# Fitting a minibinder to a bacterial imine deaminase

The surface in question belongs to a bacterial reactive intermediate/imine deaminase. It takes in a strand, nearby loops and one side of a helix, and mixes hydrophobic, polar and charged side chains. The binder is a 90-residue miniprotein.

Target: MPLIFSNKEHAYIEKEKTEISQLFSVSKAPAAAGPYNKAFWSGDLLFCSGQIALDVNTMQLIKGGIEEQTRQACRNVSYVLEEYGLGLKNVVKTTIYLSNIEDYDIVNNIYKNYFVLKPARTLVEVAKLPKGALIEIEVIAKR

Starting binder: MSEKLDAIPVGLEENPDDSLTLRIRINDVEVELVLSPAAPSVSSIPIVDGKPRVIAARREGARVTGRVAIAETEEDAREAIREFEREARQ

Backbone model:
Amino acid sequence: MPLIFSNKEHAYIEKEKTEISQLFSVSKAPAAAGPYNKAFWSGDLLFCSGQIALDVNTMQLIKGGIEEQTRQACRNVSYVLEEYGLGLKNVVKTTIYLSNIEDYDIVNNIYKNYFVLKPARTLVEVAKLPKGALIEIEVIAKR
Amino acid sequence: MSEKLDAIPVGLEENPDDSLTLRIRINDVEVELVLSPAAPSVSSIPIVDGKPRVIAARREGARVTGRVAIAETEEDAREAIREFEREARQ
């Protein structure tokens, strides 16, 4: 039987006291992969790092095209917000980075089901995104 | 000679009904716990190496926290679960 992958980048195992008891903590949100936080408070505003369509269990880009990646990126934004006690309805600004501007209509059809309050938005095409992602979504939320 | 406890979370999946499935491997045994919005704290007492092991977990937003422990009897296991639940209220 193949070993089950342990996703230590999204969770940590803290062994305290003795080898007979062990604490754990696991998050639905992908871990930050560099020298930054998933989000950061300034007053009542929560500034969130951009999210690509990472699978939290593998920290790799999910398989699939723009539709699948848009759904996963939106979900990852929601998971980060939940860690801070917020939800997608707290979002006041989104910035969408696309690898291909021709994906605009496809992204809109999915995005509208997540950001139902129609926050302020910027959408641009960029030369490249991390890990070859097709979309990255950055948000600012308010408590 | 002491018993070793090696518990590793191996997956956390969101289900269509908004529940979360946590998969965690305790030594060579994989345990699944389902945490729903209506039942955000769950526990299980699998038998590993002929003895009960306690796993208790609780969801808080996007995070699941928990404890795995060795217990000598089922009553010790239930007490460990009660202790985890008391600590979680802080």

All structures and binding effects here are predicted rather than measured. Each trial alters the running best, initially the starting design, which the model cannot place confidently on the target.

## Trial 1: R25W

Binder R25, on strand 2, has no reliable contacts. Following R25W, the complex shows impaired predicted binding. The large aromatic side chain brings no settled pose, so no contact explains the drop.

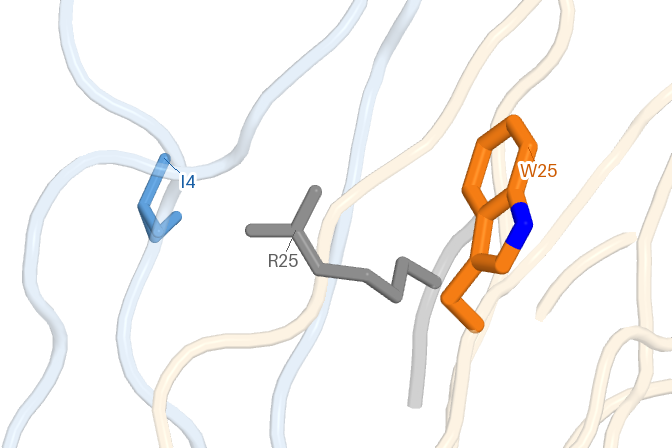
R25W near target I4, with the old side chain gray, the new one orange and target residues blue. Each close-up shows one of several predicted models, with close polar atoms joined by dashes; the text follows the consensus of the predictions, so the two can differ.

## Trial 2: E14R+V64A

Binder E14 on strand 1 and V64 on strand 6 have no known partners. Under E14R+V64A, predicted binding is worse. Placement stays uncertain, and the charge reversal cannot be separated from the trimmed valine.

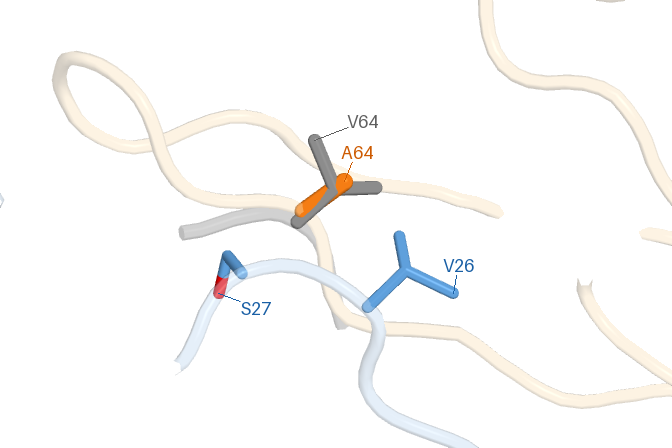
V64A near target V26 and S27, with the old binder overlaid on the new pose.

## Trial 3: L5D

Binder L5 is a loop residue without established contacts. Versus the running best, the L5D variant is predicted to be the weaker binder. The aspartate finds no dependable partner either.

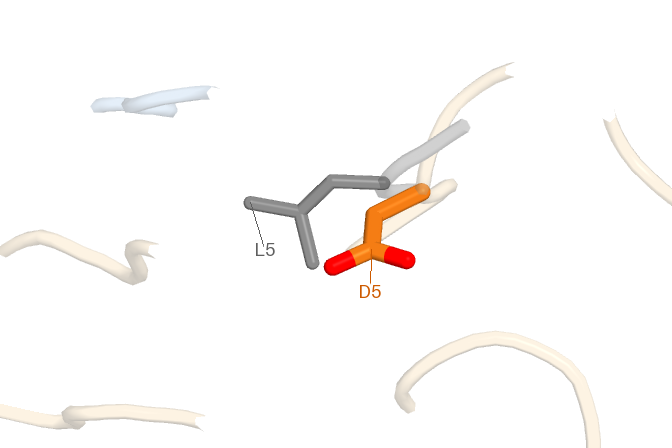
L5D, with the old binder overlaid on the new pose and no target residue close enough to draw.

## Trial 4: A7S+I24F

Neither binder A7 (strand 1) nor I24 (strand 2) has a defined contact. Given A7S+I24F, the model expects diminished binding. Adding a hydroxyl and a ring leaves the pose unresolved.

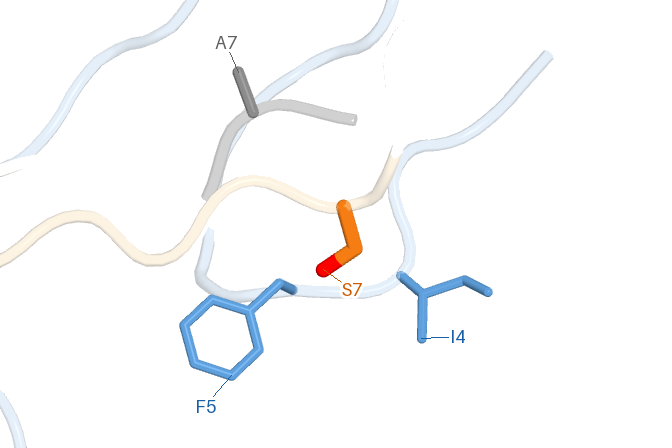
A7S near target I4 and F5, with the old binder overlaid on the new pose.

## Trial 5: A56R

Binder A56, on strand 5, has no assigned partner. Following A56R, predicted binding is essentially unchanged. The added charge yields no trustworthy pose, and the starting design stays.

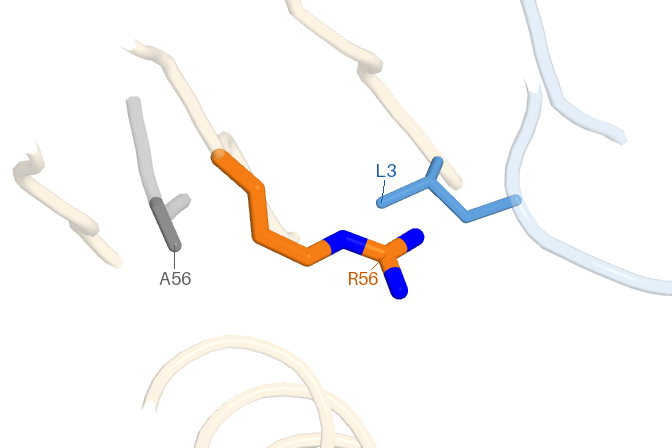
A56R near target L3.

## Trial 6: I55V

Neighboring binder I55 also lacks firm contacts. Under I55V, computed binding is about the same. Removing one carbon does not settle the placement, and the substitution is not kept.

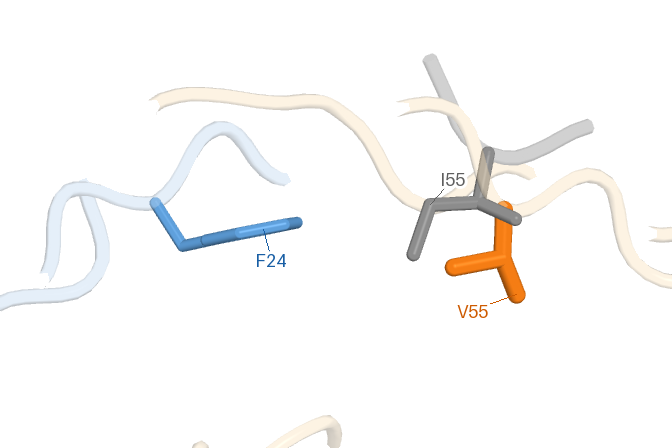
I55V near target F24.

## Trial 7: L5Y

Binder loop residue L5, with no clear partner, now becomes aromatic. The model rates the L5Y variant a weaker binder than the running best. Both aspartate and tyrosine fare worse than leucine, but without a reliable pose the reason is unknown.

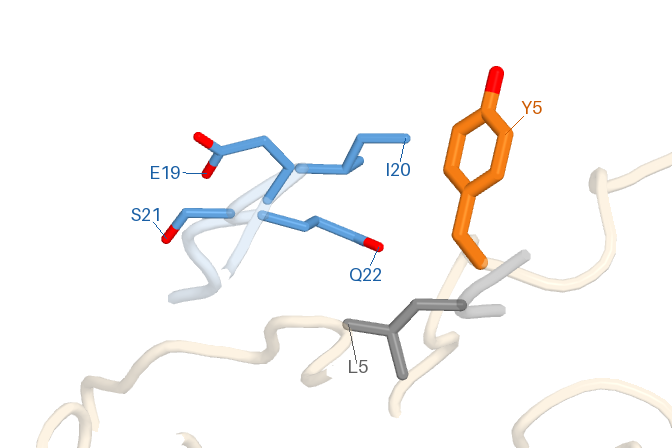
L5Y near target E19, I20, S21 and Q22.

## Trial 8: L12I+E14D

Binder L12 and E14 lie on strand 1, without defined contacts. Given L12I+E14D, the model expects greatly improved binding, and this becomes the running best.

A confident pose appears. Binder I12 rests against target V26 and K28, and its backbone hydrogen-bonds to target N57. Binder D14 forms a salt bridge with target K28 and both packs against and hydrogen-bonds to target Y79. Isoleucine's branched shape suits strands, and a short acid complements the lysine. Either or both may anchor the pose.

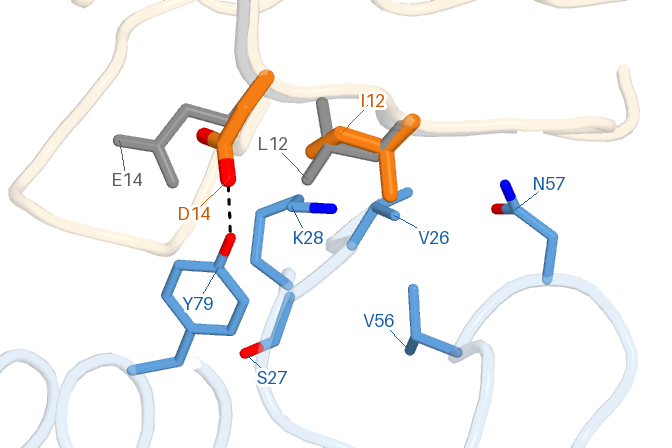
L12I+E14D near target V26, K28, N57 and Y79, with the old binder overlaid on the new pose.

## Trial 9: P9A+E13L

On binder strand 1, P9 packs against target V26 and E13 hydrogen-bonds to target N57. Following P9A+E13L, the complex shows impaired predicted binding.

Binder A9 only grazes V26, and L13, whose side chain cannot hydrogen-bond, merely brushes target K28 and N57. The pose shifts, and binder D14 loses its packing on target Y79. Losing either the proline ring or the polar group could be responsible.

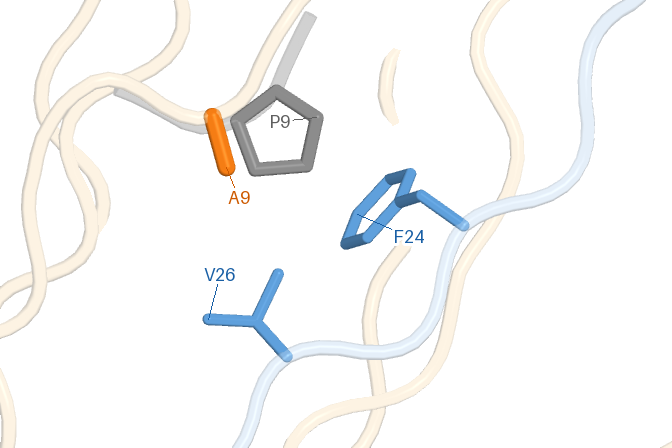
P9A near target F24 and V26.

## Trial 10: E13D+I70Y

Binder E13 hydrogen-bonds to target N57, while I70, on strand 6, meets target I20 through both backbone pairing and packing. Under E13D+I70Y, predicted binding is better, and both substitutions carry forward.

The new residues preserve those contacts, although binder D13 sits near the like-charged target D55. Elsewhere, binder D14 gains a salt bridge with target R75, and binder A57 reaches target F24. The benefit may come from a snugger overall fit, but neither substitution can be credited alone.

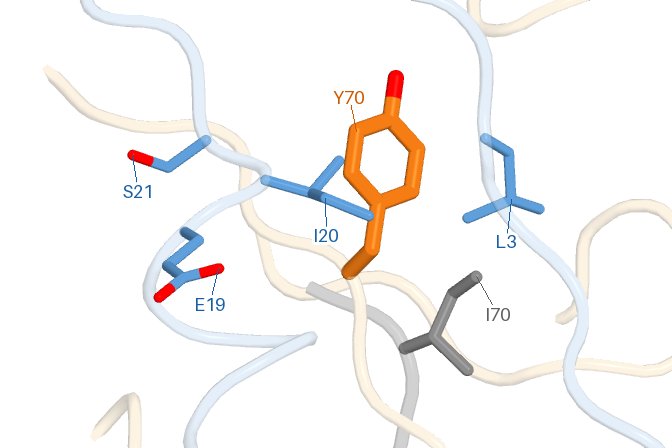
I70Y near target L3, E19, I20 and S21.

## Trial 11: I24V

Binder I24 leans on target F24. Versus the running best, the I24V variant is probably the weaker binder, according to the model.

Valine still touches the ring, and binder P9 joins it, but binder A57 loses F24 and binder L5 loses target I20. Isoleucine's extra carbon may help fill the space around the phenylalanine.

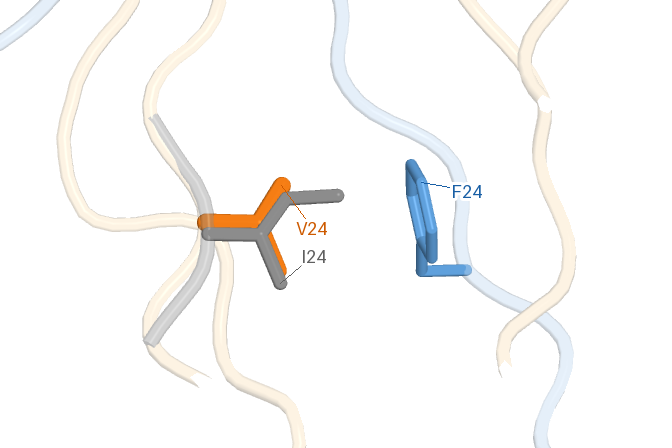
I24V beside target F24.

## Trial 12: R63Q+R67Y

On binder strand 6, R63 hydrogen-bonds to target S25 and forms a salt bridge with target E83, while R67 lies against target L23. Given R63Q+R67Y, the model expects sharply diminished binding.

Neutral Q63 keeps the hydrogen bond but not the salt bridge, and Y67 packs on target I20 instead of L23. Binder Y70 loses its backbone pairing with I20, while binder V68 gains one with target S21. This disturbed strand pairing may explain much of the loss, whichever substitution causes it.

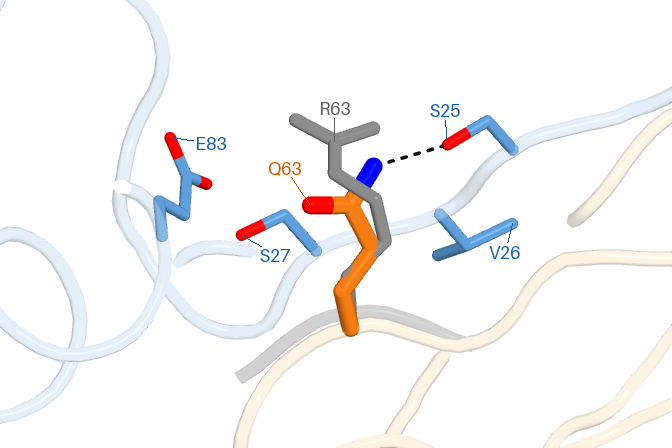
R63Q near target S25, V26, S27 and E83.

## Trial 13: L20W

Binder L20, on strand 2, touches target K28. Following L20W, the complex shows improved predicted binding, making this the running best.

Tryptophan packs against both target K28 and Y79 and hydrogen-bonds to Y79. Its broad ring, carrying a hydrogen-bond donor, likely suits this partly greasy, partly polar patch. The salt bridges from binder D14 to target R75 and binder R63 to target E83 disappear, so neither seems essential.

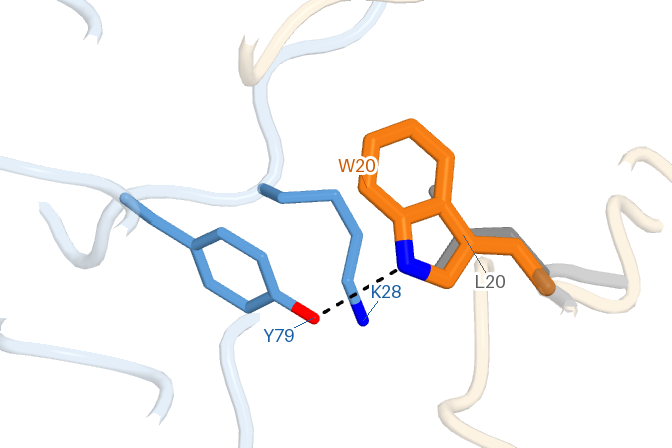
L20W beside target K28 and Y79.

## Trial 14: L22A+G61A

Binder L22, on strand 2, packs against target F24, and binder loop residue G61 just skims target E82. Under L22A+G61A, predicted binding is worse.

Binder A22 makes no lasting contact, A61 only brushes target E82 and E83, and binder D14 loses target Q72 and R75. Uncovering F24 is a plausible cause, though replacing a flexible loop glycine could also matter.

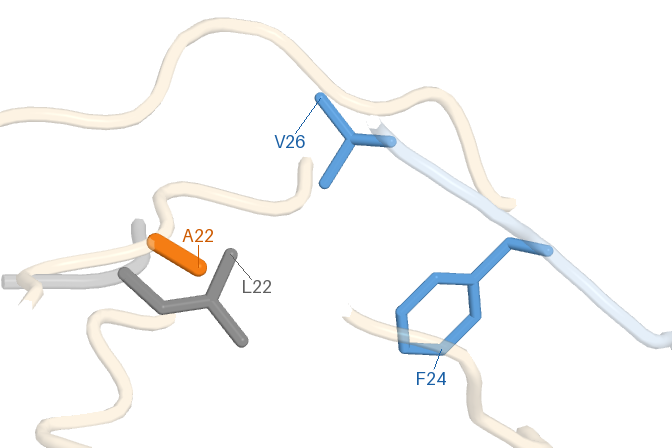
L22A near target F24 and V26.

## Trial 15: D14E

Binder D14 forms a salt bridge with target K28, hydrogen-bonds to Q72 and Y79, and packs against R75 and Y79. Versus the running best, D14E is predicted to give the weaker binder.

Glutamate keeps all these partners and adds a salt bridge to R75, so the contacts do not explain the result. The longer side chain may be costlier to hold in place. This reversal does suggest that aspartate contributed in trial 8.

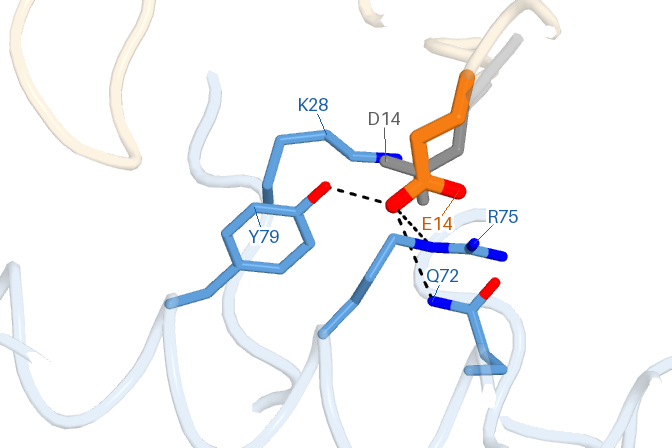
D14E among target K28, Q72, R75 and Y79.

## Trial 16: A7H

Binder A7 hydrogen-bonds through its backbone to target Q22. Given A7H, the model expects roughly unaltered binding. Histidine holds no persistent contact, suggesting that this bond matters little. The running best keeps alanine.

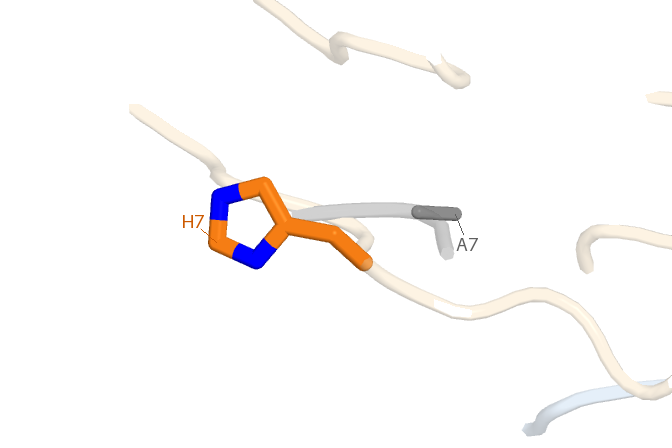
A7H, with the old binder overlaid on the new pose and no target residue close enough to draw.

## Trial 17: R67T+V68L

Binder R67 lies across target S21 and L23, while binder V68 pairs with the backbone of target Q22 and packs against F24. Following R67T+V68L, the complex shows impaired predicted binding.

The pose shifts, with binder T67 touching target F5 and L23. Binder L68 keeps the backbone pairing but loses F24. That lost packing may be the cost, though the two substitutions are not tested apart.

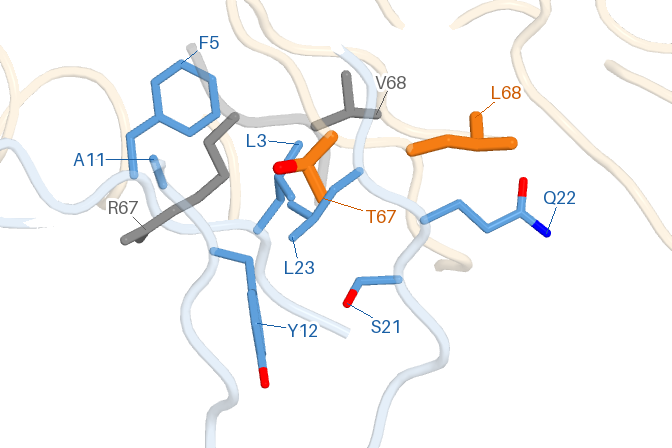
R67T+V68L near target F5, S21, Q22 and L23.

## What this target wants

The best design comes from trial 13 and carries L12I+E13D+E14D+L20W+I70Y. Its modelled interface is confident, and its predicted binding is far better than the starting design's.

Final binder: MSEKLDAIPVGIDDNPDDSWTLRIRINDVEVELVLSPAAPSVSSIPIVDGKPRVIAARREGARVTGRVAYAETEEDAREAIREFEREARQ

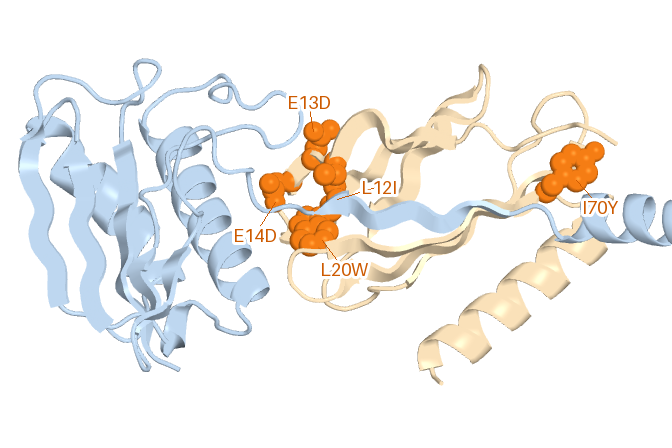
The final complex, with the target pale blue, the binder pale orange and side chains that differ from the start as orange spheres.

The predictions favor a binder that extends the target's sheet. Binder A62, V64, G66, V68 and Y70 pair backbone to backbone with target K28, V26, F24, Q22 and I20, respectively. Hydrophobic side chains cover this strand: binder P9, L22, I24, A57 and V68 gather around target F24, while P9 and I12 meet target V26.

Around target K28 and Y79, the model prefers a short acid at binder position 14 and tryptophan at 20. More tentatively, it favors a hydrogen-bonding side chain at binder position 13, facing target N57.

The predictions argue against shrinking the side chains around target F24, lengthening binder D14, or disturbing the strand pairing. Both variants that replace binder R67 fare worse, though each includes a second substitution. Extra salt bridges do not guarantee better predicted binding here, and fit appears to matter more.